# Shaping a nanobody interface against ParE

An aspartate projected from a helix of the target, the plasmid stabilization system protein ParE from Sphingomonas, and met a pair of nanobody threonines amid otherwise largely nonpolar contacts. All structures and binding changes described here came from computation, and none was measured.

Target sequence: MADLRWANLALADLDAIVRHHQASDPALGVELVERIVAAGAFLAQLPEAGPLTIRGRRKWRVPKTPYLLFYRVAPDHIRVLRVLHGARDLAGRQ

Starting nanobody, numbered sequentially rather than by an antibody scheme: QVQLQESGGGLVQAGGSLRLSCAASGNEFSSFFMGWYRQAPGKEREFVAAITIGGTKAYADSVKGRFTISRDNAKNTVYLQMNSLKPEDTAVYYCASFASIYWGQGTQVTVSS

A model of the two together, with the target as the first chain:
């Protein structure tokens, strides 16, 4: 069992999701964040579930959303580094 | 370990106001995303309002313009100011942290006509 932690950039990514939906569908913005956090909690229980990428981090597609989690595994926690929309296809450029 | 404690519920007449508070302990208040949900008898829990550490706010359509969420980082507390209350706002209101998926015990709000 690992603790779940979020890098500052990942927290900013979550804020951007809420901000993006603020005028049109604020409940959807919150729902997306809830699904992303639930995916992070799942990964804390099974840290090596996401495949490794080139830079020693792992990625995970958040079910039923267009978002990807990029995270790193440490002995006592996982750290979500970024939350990026899959359509951006710019992995590593953020 | 995170603990969330709601307070400020009660009985109020329609058109009245209440201010709910959610005090957080541990490092939960440093979480980026805090919010309020409510659950009326026989209904599913529904989203009410959320706020990030950066001050971005989101509201359900049913409360927009009547409810205001805010936070006081010095007191590790999130507030929900509820104005122009209606009987359909009657529910148990729960504070939540989205970064660690924890819920408070809830505070009852009852709005009489």
């Amino acid at each position: 069992m690992a603790d779940l932690r979020w890098a500052n950039l990942a927290l900013a990514d979550l804020d951007a999701i809420v901000r993006h939906h603020q005028a049109s569908d604020p409940a959807l913005g919150v729902e997306l964040v809830e699904r992303i956090v639930a995916a992070g909690a799942f990964l804390a229980q099974l840290p090596e579930a996401g495949p490794l990428t080139i830079r020693g981090r792992r990625k995970w597609r958040v079910p039923k959303t267009p978002y990807l989690l990029f995270y790193r595994v440490a002995p006592d926690h996982i750290r979500v580094l970024r939350v990026l929309h899959g359509a951006r296809d710019l992995a590593g450029r953020q | 370990q995170v603990q969330l404690q709601e307070s400020g519920g009660g009985l109020v007449q329609a058109g009245g106001s209440l201010r709910l508070s959610c005090a957080a302990s541990g490092n939960e208040f440093s979480s980026f995303f805090m919010g309020w949900y409510r659950q009326a008898p026989g209904k599913e829990r529904e989203f009410v309002a959320a706020i990030t550490i950066g001050g971005t706010k989101a509201y359900a359509d049913s409360v927009k313009g009547r409810f205001t969420i805010s936070r006081d980082n010095a007191k590790n507390t999130v507030y929900l100011q509820m104005n122009s209350l209606k009987p359909e706002d009657t529910a148990v209101y729960y504070c939540a942290s989205f970064a660690s998926i924890y819920w408070g015990q809830g505070t009852q709000v009852t709005v009489s006509s």

That aspartate, Asp15, hydrogen-bonded to Thr52 and Thr56 in the binder's CDR2 loop. The CDR1 and CDR3 loops covered nearby hydrophobic side chains, while framework Tyr37 hydrogen-bonded to target Glu34. Each mutant was built from, and compared with, the best design up to that point, called the current lead.

## The valine patch and Asp15

The mutation p.Phe33Val removed a CDR1 ring that rested on target Val18, Val30 and Val33. It yielded a binder predicted to be equivalent to the current lead and was not kept. The smaller side chain lost Val18, but new contacts from binder Phe47, Ala50 and Ala99 may have compensated.

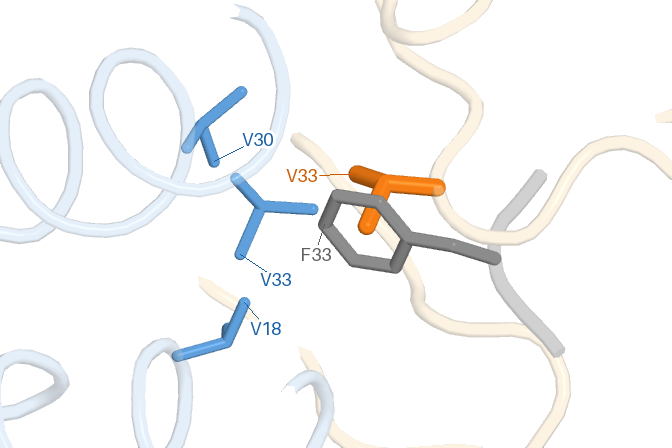
The p.Phe33Val site, with the old side chain gray, the new one orange, and target Val18, Val30 and Val33 blue. These views use one predicted model apiece and draw its polar contacts as dashes; only those that persist from model to model count as bonds in the text.

The p.Phe33Ser substitution, facing the same valines, reduced predicted affinity. No reliable binding arrangement emerged, but serine was plausibly too small and polar to cover this patch.

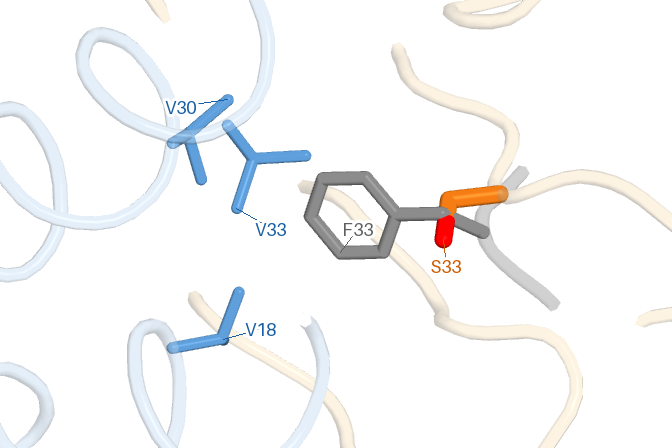
The p.Phe33Ser site with target Val18, Val30 and Val33.

In CDR2, p.Thr52Tyr replaced a hydrogen-bond partner of target Asp15. In short, binding was predicted to worsen. The complex could not be modelled confidently, though tyrosine probably carried its hydroxyl too far out to stand in for threonine.

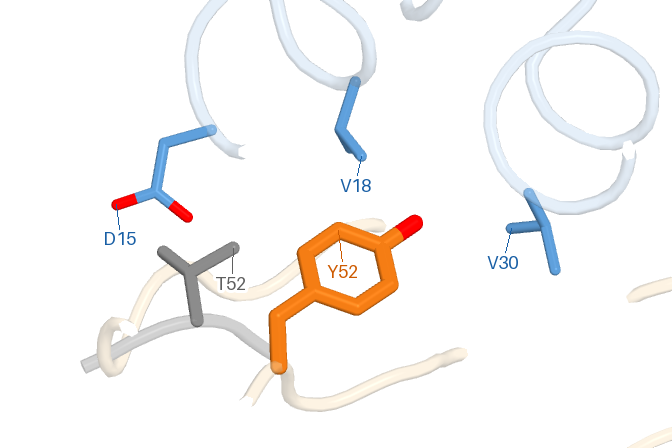
The p.Thr52Tyr site with target Asp15, Val18 and Val30.

The mutant p.Phe33Tyr + p.Ala58Met + p.Ile101Trp enlarged residues that touched the target's valine patch, Pro26 and Val37, respectively. In the prediction, the change seemed to hurt. Its placement on ParE was uncertain, so crowding was only a possibility, and no single mutation could be blamed.

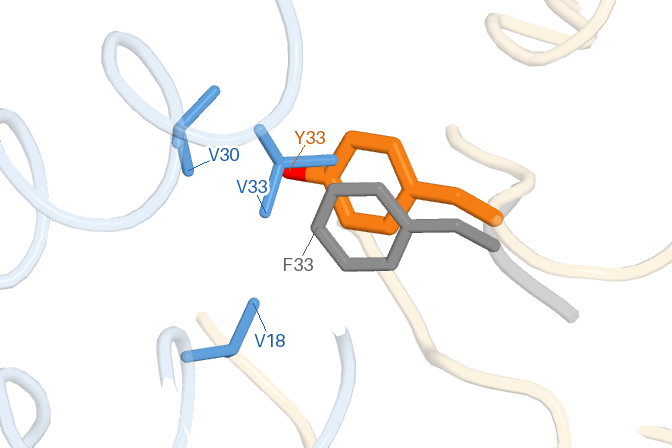
The p.Phe33Tyr site with target Val18, Val30 and Val33.

The mutation p.Phe32Val shortened a CDR1 side chain lying against target Leu11 and Asp15. It left computed affinity about unchanged and was set aside. Valine touched target Leu11 and Leu14, while binder Phe33 lost Val18. An aromatic ring therefore appeared dispensable at position 32.

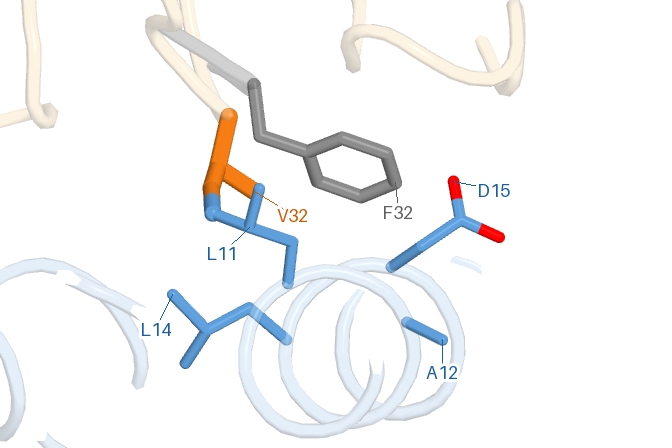
The p.Phe32Val site with target Leu11, Ala12, Leu14 and Asp15.

## Around Val37 and the Trp6 strand

In p.Ser31Leu + p.Gly55Arg + p.Ile101Leu, only the CDR3 isoleucine had held a steady contact, with target Val37. This mutant was expected to surpass the current lead in binding, and all three mutations were carried forward. Leu101 spread across target Glu34, Val37 and Ala38, and binder Phe29, Phe47 and Phe98 gained contacts, whereas Leu31 and Arg55 found no lasting partner. Leucine's shape may have suited the helix, but its contribution was not isolated.

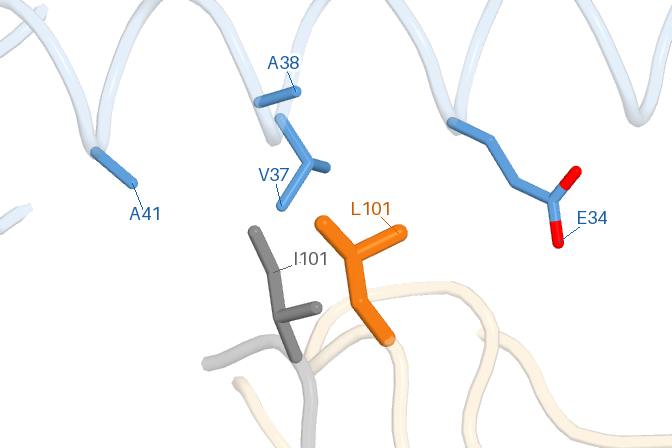
The p.Ile101Leu site with target Glu34, Val37, Ala38 and Ala41.

The mutation p.Phe29Asp put a carboxylate where a CDR1 ring had touched target Trp6 and Leu11. It yielded a tighter predicted binder, which became the current lead. Asp29 still lay against Trp6 and also hydrogen-bonded to its backbone, suggesting that this strand rewarded a polar partner.

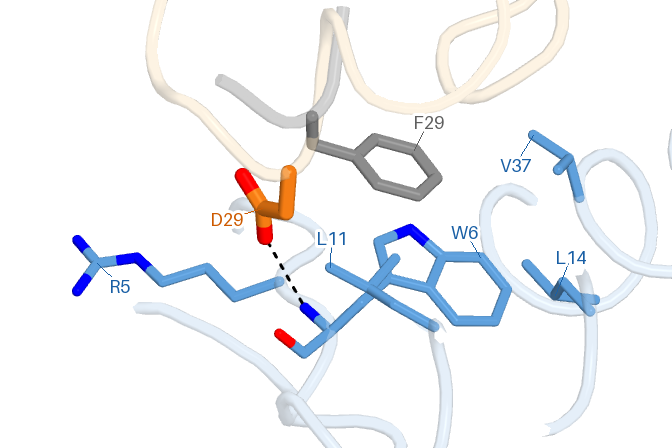
The p.Phe29Asp site with target Arg5, Trp6, Leu11, Leu14 and Val37.

## CDR2 along the Asp15 helix

The mutant p.Phe32Glu + p.Gly54Phe + p.Tyr59Trp replaced a ring covering target Leu11, Leu14 and Asp15, along with residues that grazed Asp15 and Pro26. The prediction was for far worse binding. Phe54 reached target Leu11, Ala12 and Asp15, and Trp59 stayed marginal, but Glu32 disengaged and binder Asp29, Phe33 and Leu101 lost contacts. An acid beside leucines and Asp15 was a plausible cause, though it was never tested alone.

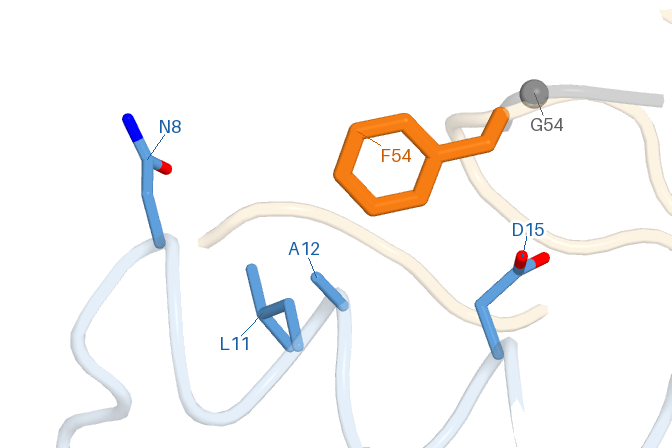
The p.Gly54Phe site with target Asn8, Leu11, Ala12 and Asp15.

The p.Lys57Ala substitution trimmed a residue whose backbone hydrogen-bonded to target Gln22. It was neutral with respect to predicted affinity and was not adopted. The bond survived, presumably because it needed no particular side chain. Added contacts from binder Thr56 to target Arg19 and from Ala58 to Pro26 brought no evident benefit.

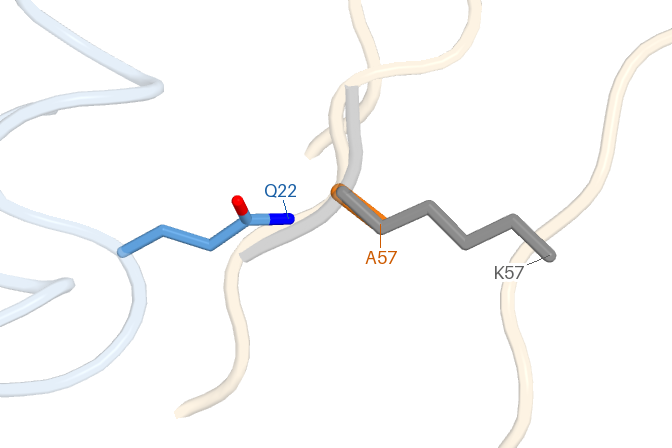
The p.Lys57Ala site with target Gln22.

In p.Thr56Leu + p.Lys57Tyr + p.Tyr59Phe, the threonine had bonded to target Asp15 and touched Val18 and Arg19, the lysine had bonded to Gln22, and the tyrosine had brushed Pro26. The change seemed to hurt modelled binding greatly. Tyr57 kept the backbone bond, but Leu56 retained only Arg19, Phe59 had no steady partner, and binder Thr52 lost its packing against Asp15. A disrupted hold on that aspartate offered a likely explanation, although the mutations could not be separated.

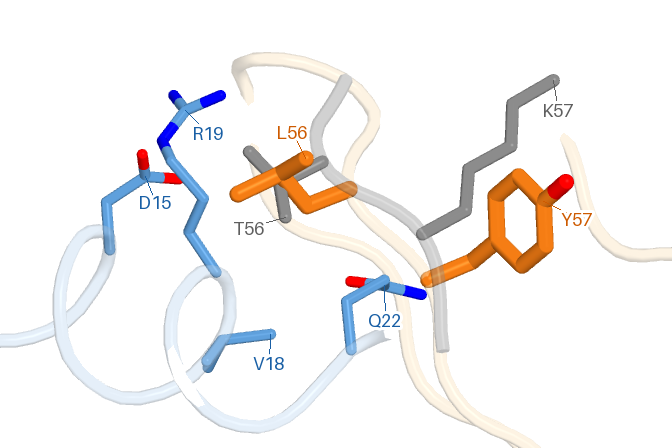
The p.Thr56Leu + p.Lys57Tyr sites with target Asp15, Val18, Arg19 and Gln22.

The mutation p.Gly54Pro replaced a glycine that only skimmed target Asp15. It raised computed affinity and joined the current lead. Proline settled against Asp15, although binder Thr52 lost contact with target Val18. The ring may have helped by stiffening the loop in a suitable shape.

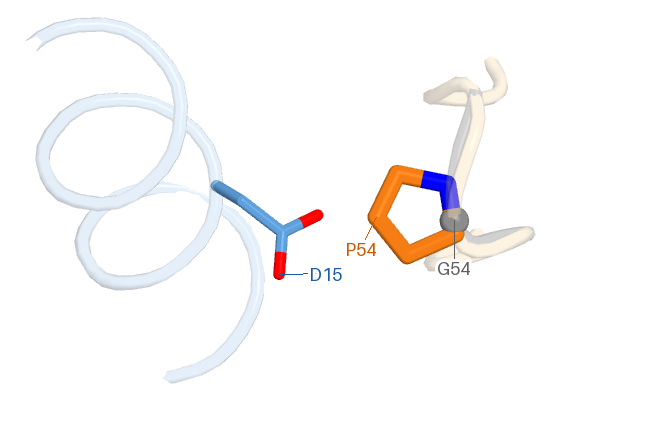
The p.Gly54Pro site with target Asp15.

## The helix from Val30 to Ala38

With p.Phe33Trp, a larger ring replaced the one on target Val18, Val30 and Val33. The mutant was expected to fall far short of the current lead in binding. Tryptophan touched the same valines, but binder Phe47 lost target Ala27, and binder Phe98 and Leu101 lost Glu34. Its bulk may have pushed neighbouring surfaces apart.

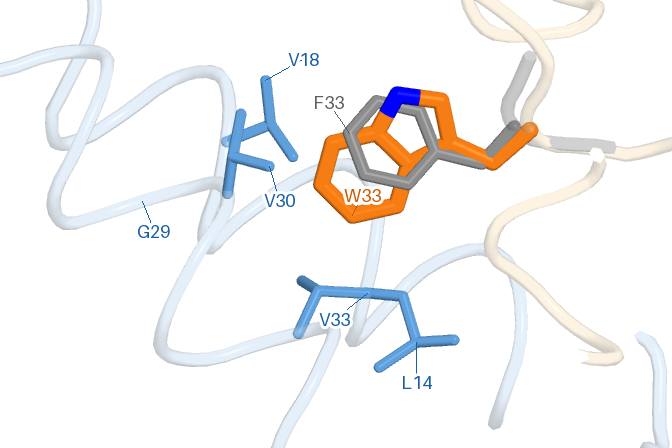
The p.Phe33Trp site with target Leu14, Val18, Gly29, Val30 and Val33.

The mutation p.Leu101Lys introduced a charge where leucine had covered target Glu34, Val37 and Ala38. It yielded a far looser predicted binder. Lysine kept only Ala38 and formed no salt bridge with Glu34, implying that nonpolar packing mattered more here than a nearby opposite charge.

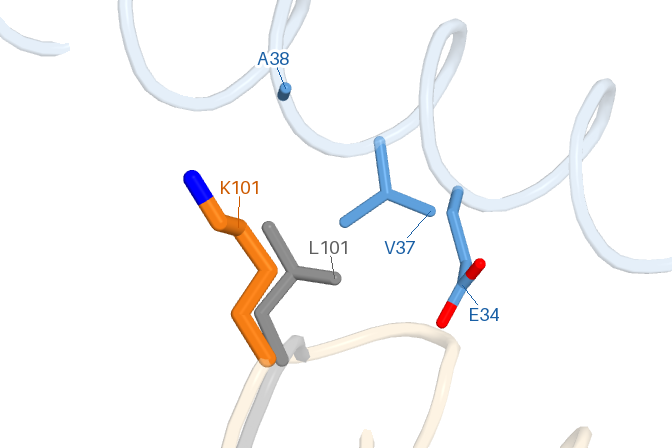
The p.Leu101Lys site with target Glu34, Val37 and Ala38.

The p.Phe98Leu substitution removed a CDR3 ring that leaned on target Val30 and Glu34. It enhanced predicted affinity and was retained. Leu98 merely grazed those residues and Val37, and binder Asp29 and Phe33 lost target Leu11 and Val30, respectively. However, binder Asn27 and Asp29 now reached target Arg5, the aspartate through a salt bridge. The smaller side chain perhaps let the nanobody settle toward the strand.

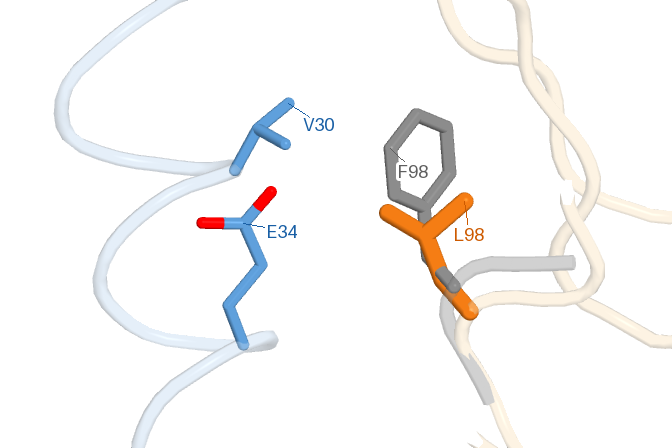
The p.Phe98Leu site with target Val30 and Glu34.

## The loop edges and Arg5

The mutation p.Ile53Gly removed a CDR2 side chain with no steady target partner. The prediction was essentially no change in binding, and isoleucine stayed. Glycine likewise made no lasting contact, and the separation of binder Ala58 from target Pro26 appeared to cost little.

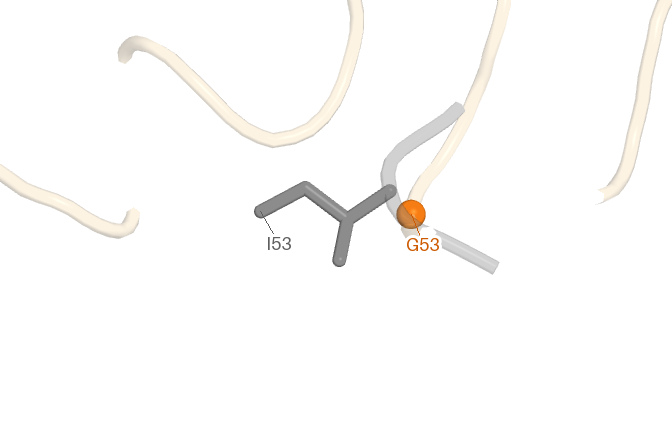
The p.Ile53Gly site, with no target residue near enough to be drawn.

The mutant p.Asn27Arg + p.Ser100Pro + p.Leu101Gly altered residues that had, respectively, touched target Arg5, brushed Val37, and covered Val37 and Ala38. The change seemed to hurt predicted binding. Arg27 formed a salt bridge with target Asp3 and bonded to the Leu4 backbone, and Pro100 touched Leu4. Yet Arg27 also lay near the positive Arg5, which lost its bridge to binder Asp29. Binder Ala99 traded its backbone bond to target Trp6 for packing, and Gly101 scarcely reached Val37. Together, these losses probably outweighed the gains.

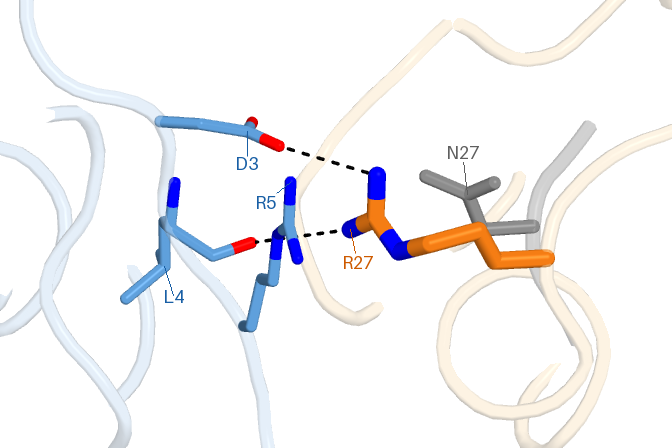
The p.Asn27Arg site with target Asp3, Leu4 and Arg5.

## The loops facing Glu34 and Asp15

The mutation p.Leu98Pro replaced a residue in light contact with target Val30, Glu34 and Val37. It lowered computed affinity sharply. Proline rested on Glu34, and binder Phe32, Phe33 and Pro54 gained packing, but binder Asn27 and Asp29 let go of target Arg5. Proline's constrained backbone may have reshaped CDR3 and shifted the nanobody away from the strand.

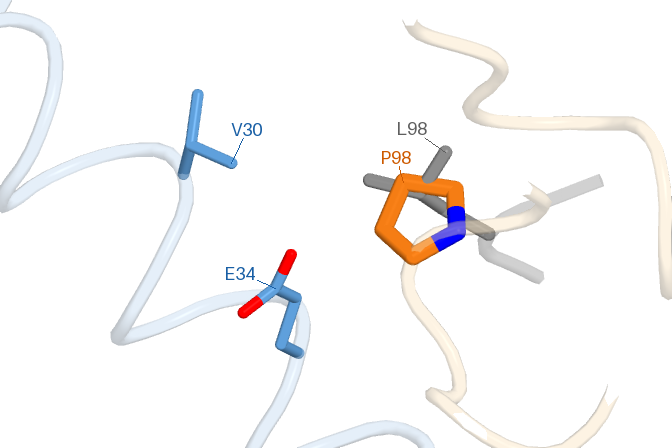
The p.Leu98Pro site with target Val30 and Glu34.

In p.Thr52Arg + p.Pro54Arg + p.Leu98Tyr, the threonine had bonded to target Asp15, the proline by then only grazed it, and the leucine had skimmed Val30, Glu34 and Val37. The mutant was expected to bind far more weakly than the current lead. Without a dependable structure the cause remained open, although the added bulk may have overwhelmed any attraction to Asp15.

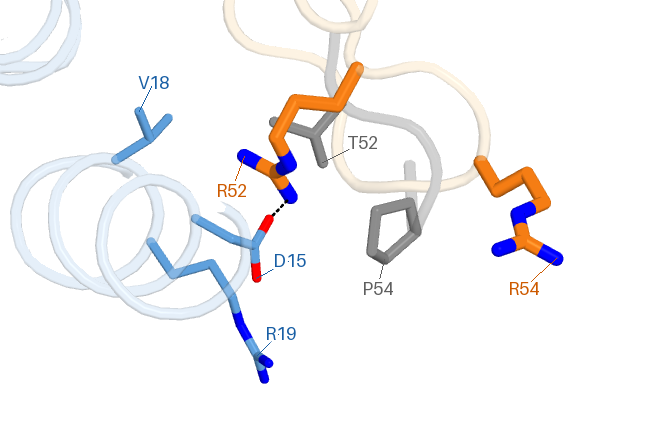
The p.Thr52Arg + p.Pro54Arg sites with target Asp15, Val18 and Arg19.

## The whole interface

The best design carried p.Phe29Asp + p.Ser31Leu + p.Gly54Pro + p.Gly55Arg + p.Phe98Leu + p.Ile101Leu. It was predicted to bind far better than the starting nanobody, with a confidently modelled interface.

Final sequence: QVQLQESGGGLVQAGGSLRLSCAASGNEDSLFFMGWYRQAPGKEREFVAAITIPRTKAYADSVKGRFTISRDNAKNTVYLQMNSLKPEDTAVYYCASLASLYWGQGTQVTVSS

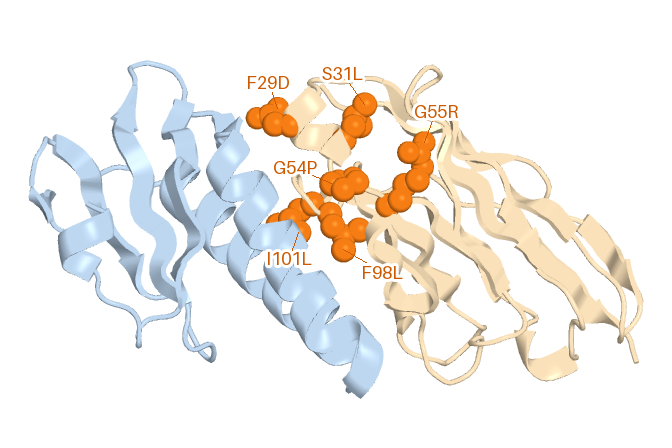
The final complex, with ParE pale blue, the nanobody pale orange, and side chains that differ from the start as orange spheres.

The predictions favored a binder that paired short polar side chains with moderately sized hydrophobic ones. On the polar side, binder Thr52 and Thr56 held target Asp15 with Pro54 close by, and binder Asp29 engaged target Arg5 and the Trp6 backbone. Binder Tyr37 and Ala99, never varied, bonded to target Glu34 and Trp6, while position 57 contributed through its backbone.

On the nonpolar side, the predictions favored leucine at binder positions 98 and 101 and, in the starting design, accepted either phenylalanine or valine at 32 or 33. They disfavored serine or tryptophan at 33, tyrosine at 52, proline at 98 and lysine at 101. Combined mutants also cautioned, less conclusively, against arginine at 27, glutamate at 32, leucine at 56 and glycine at 101.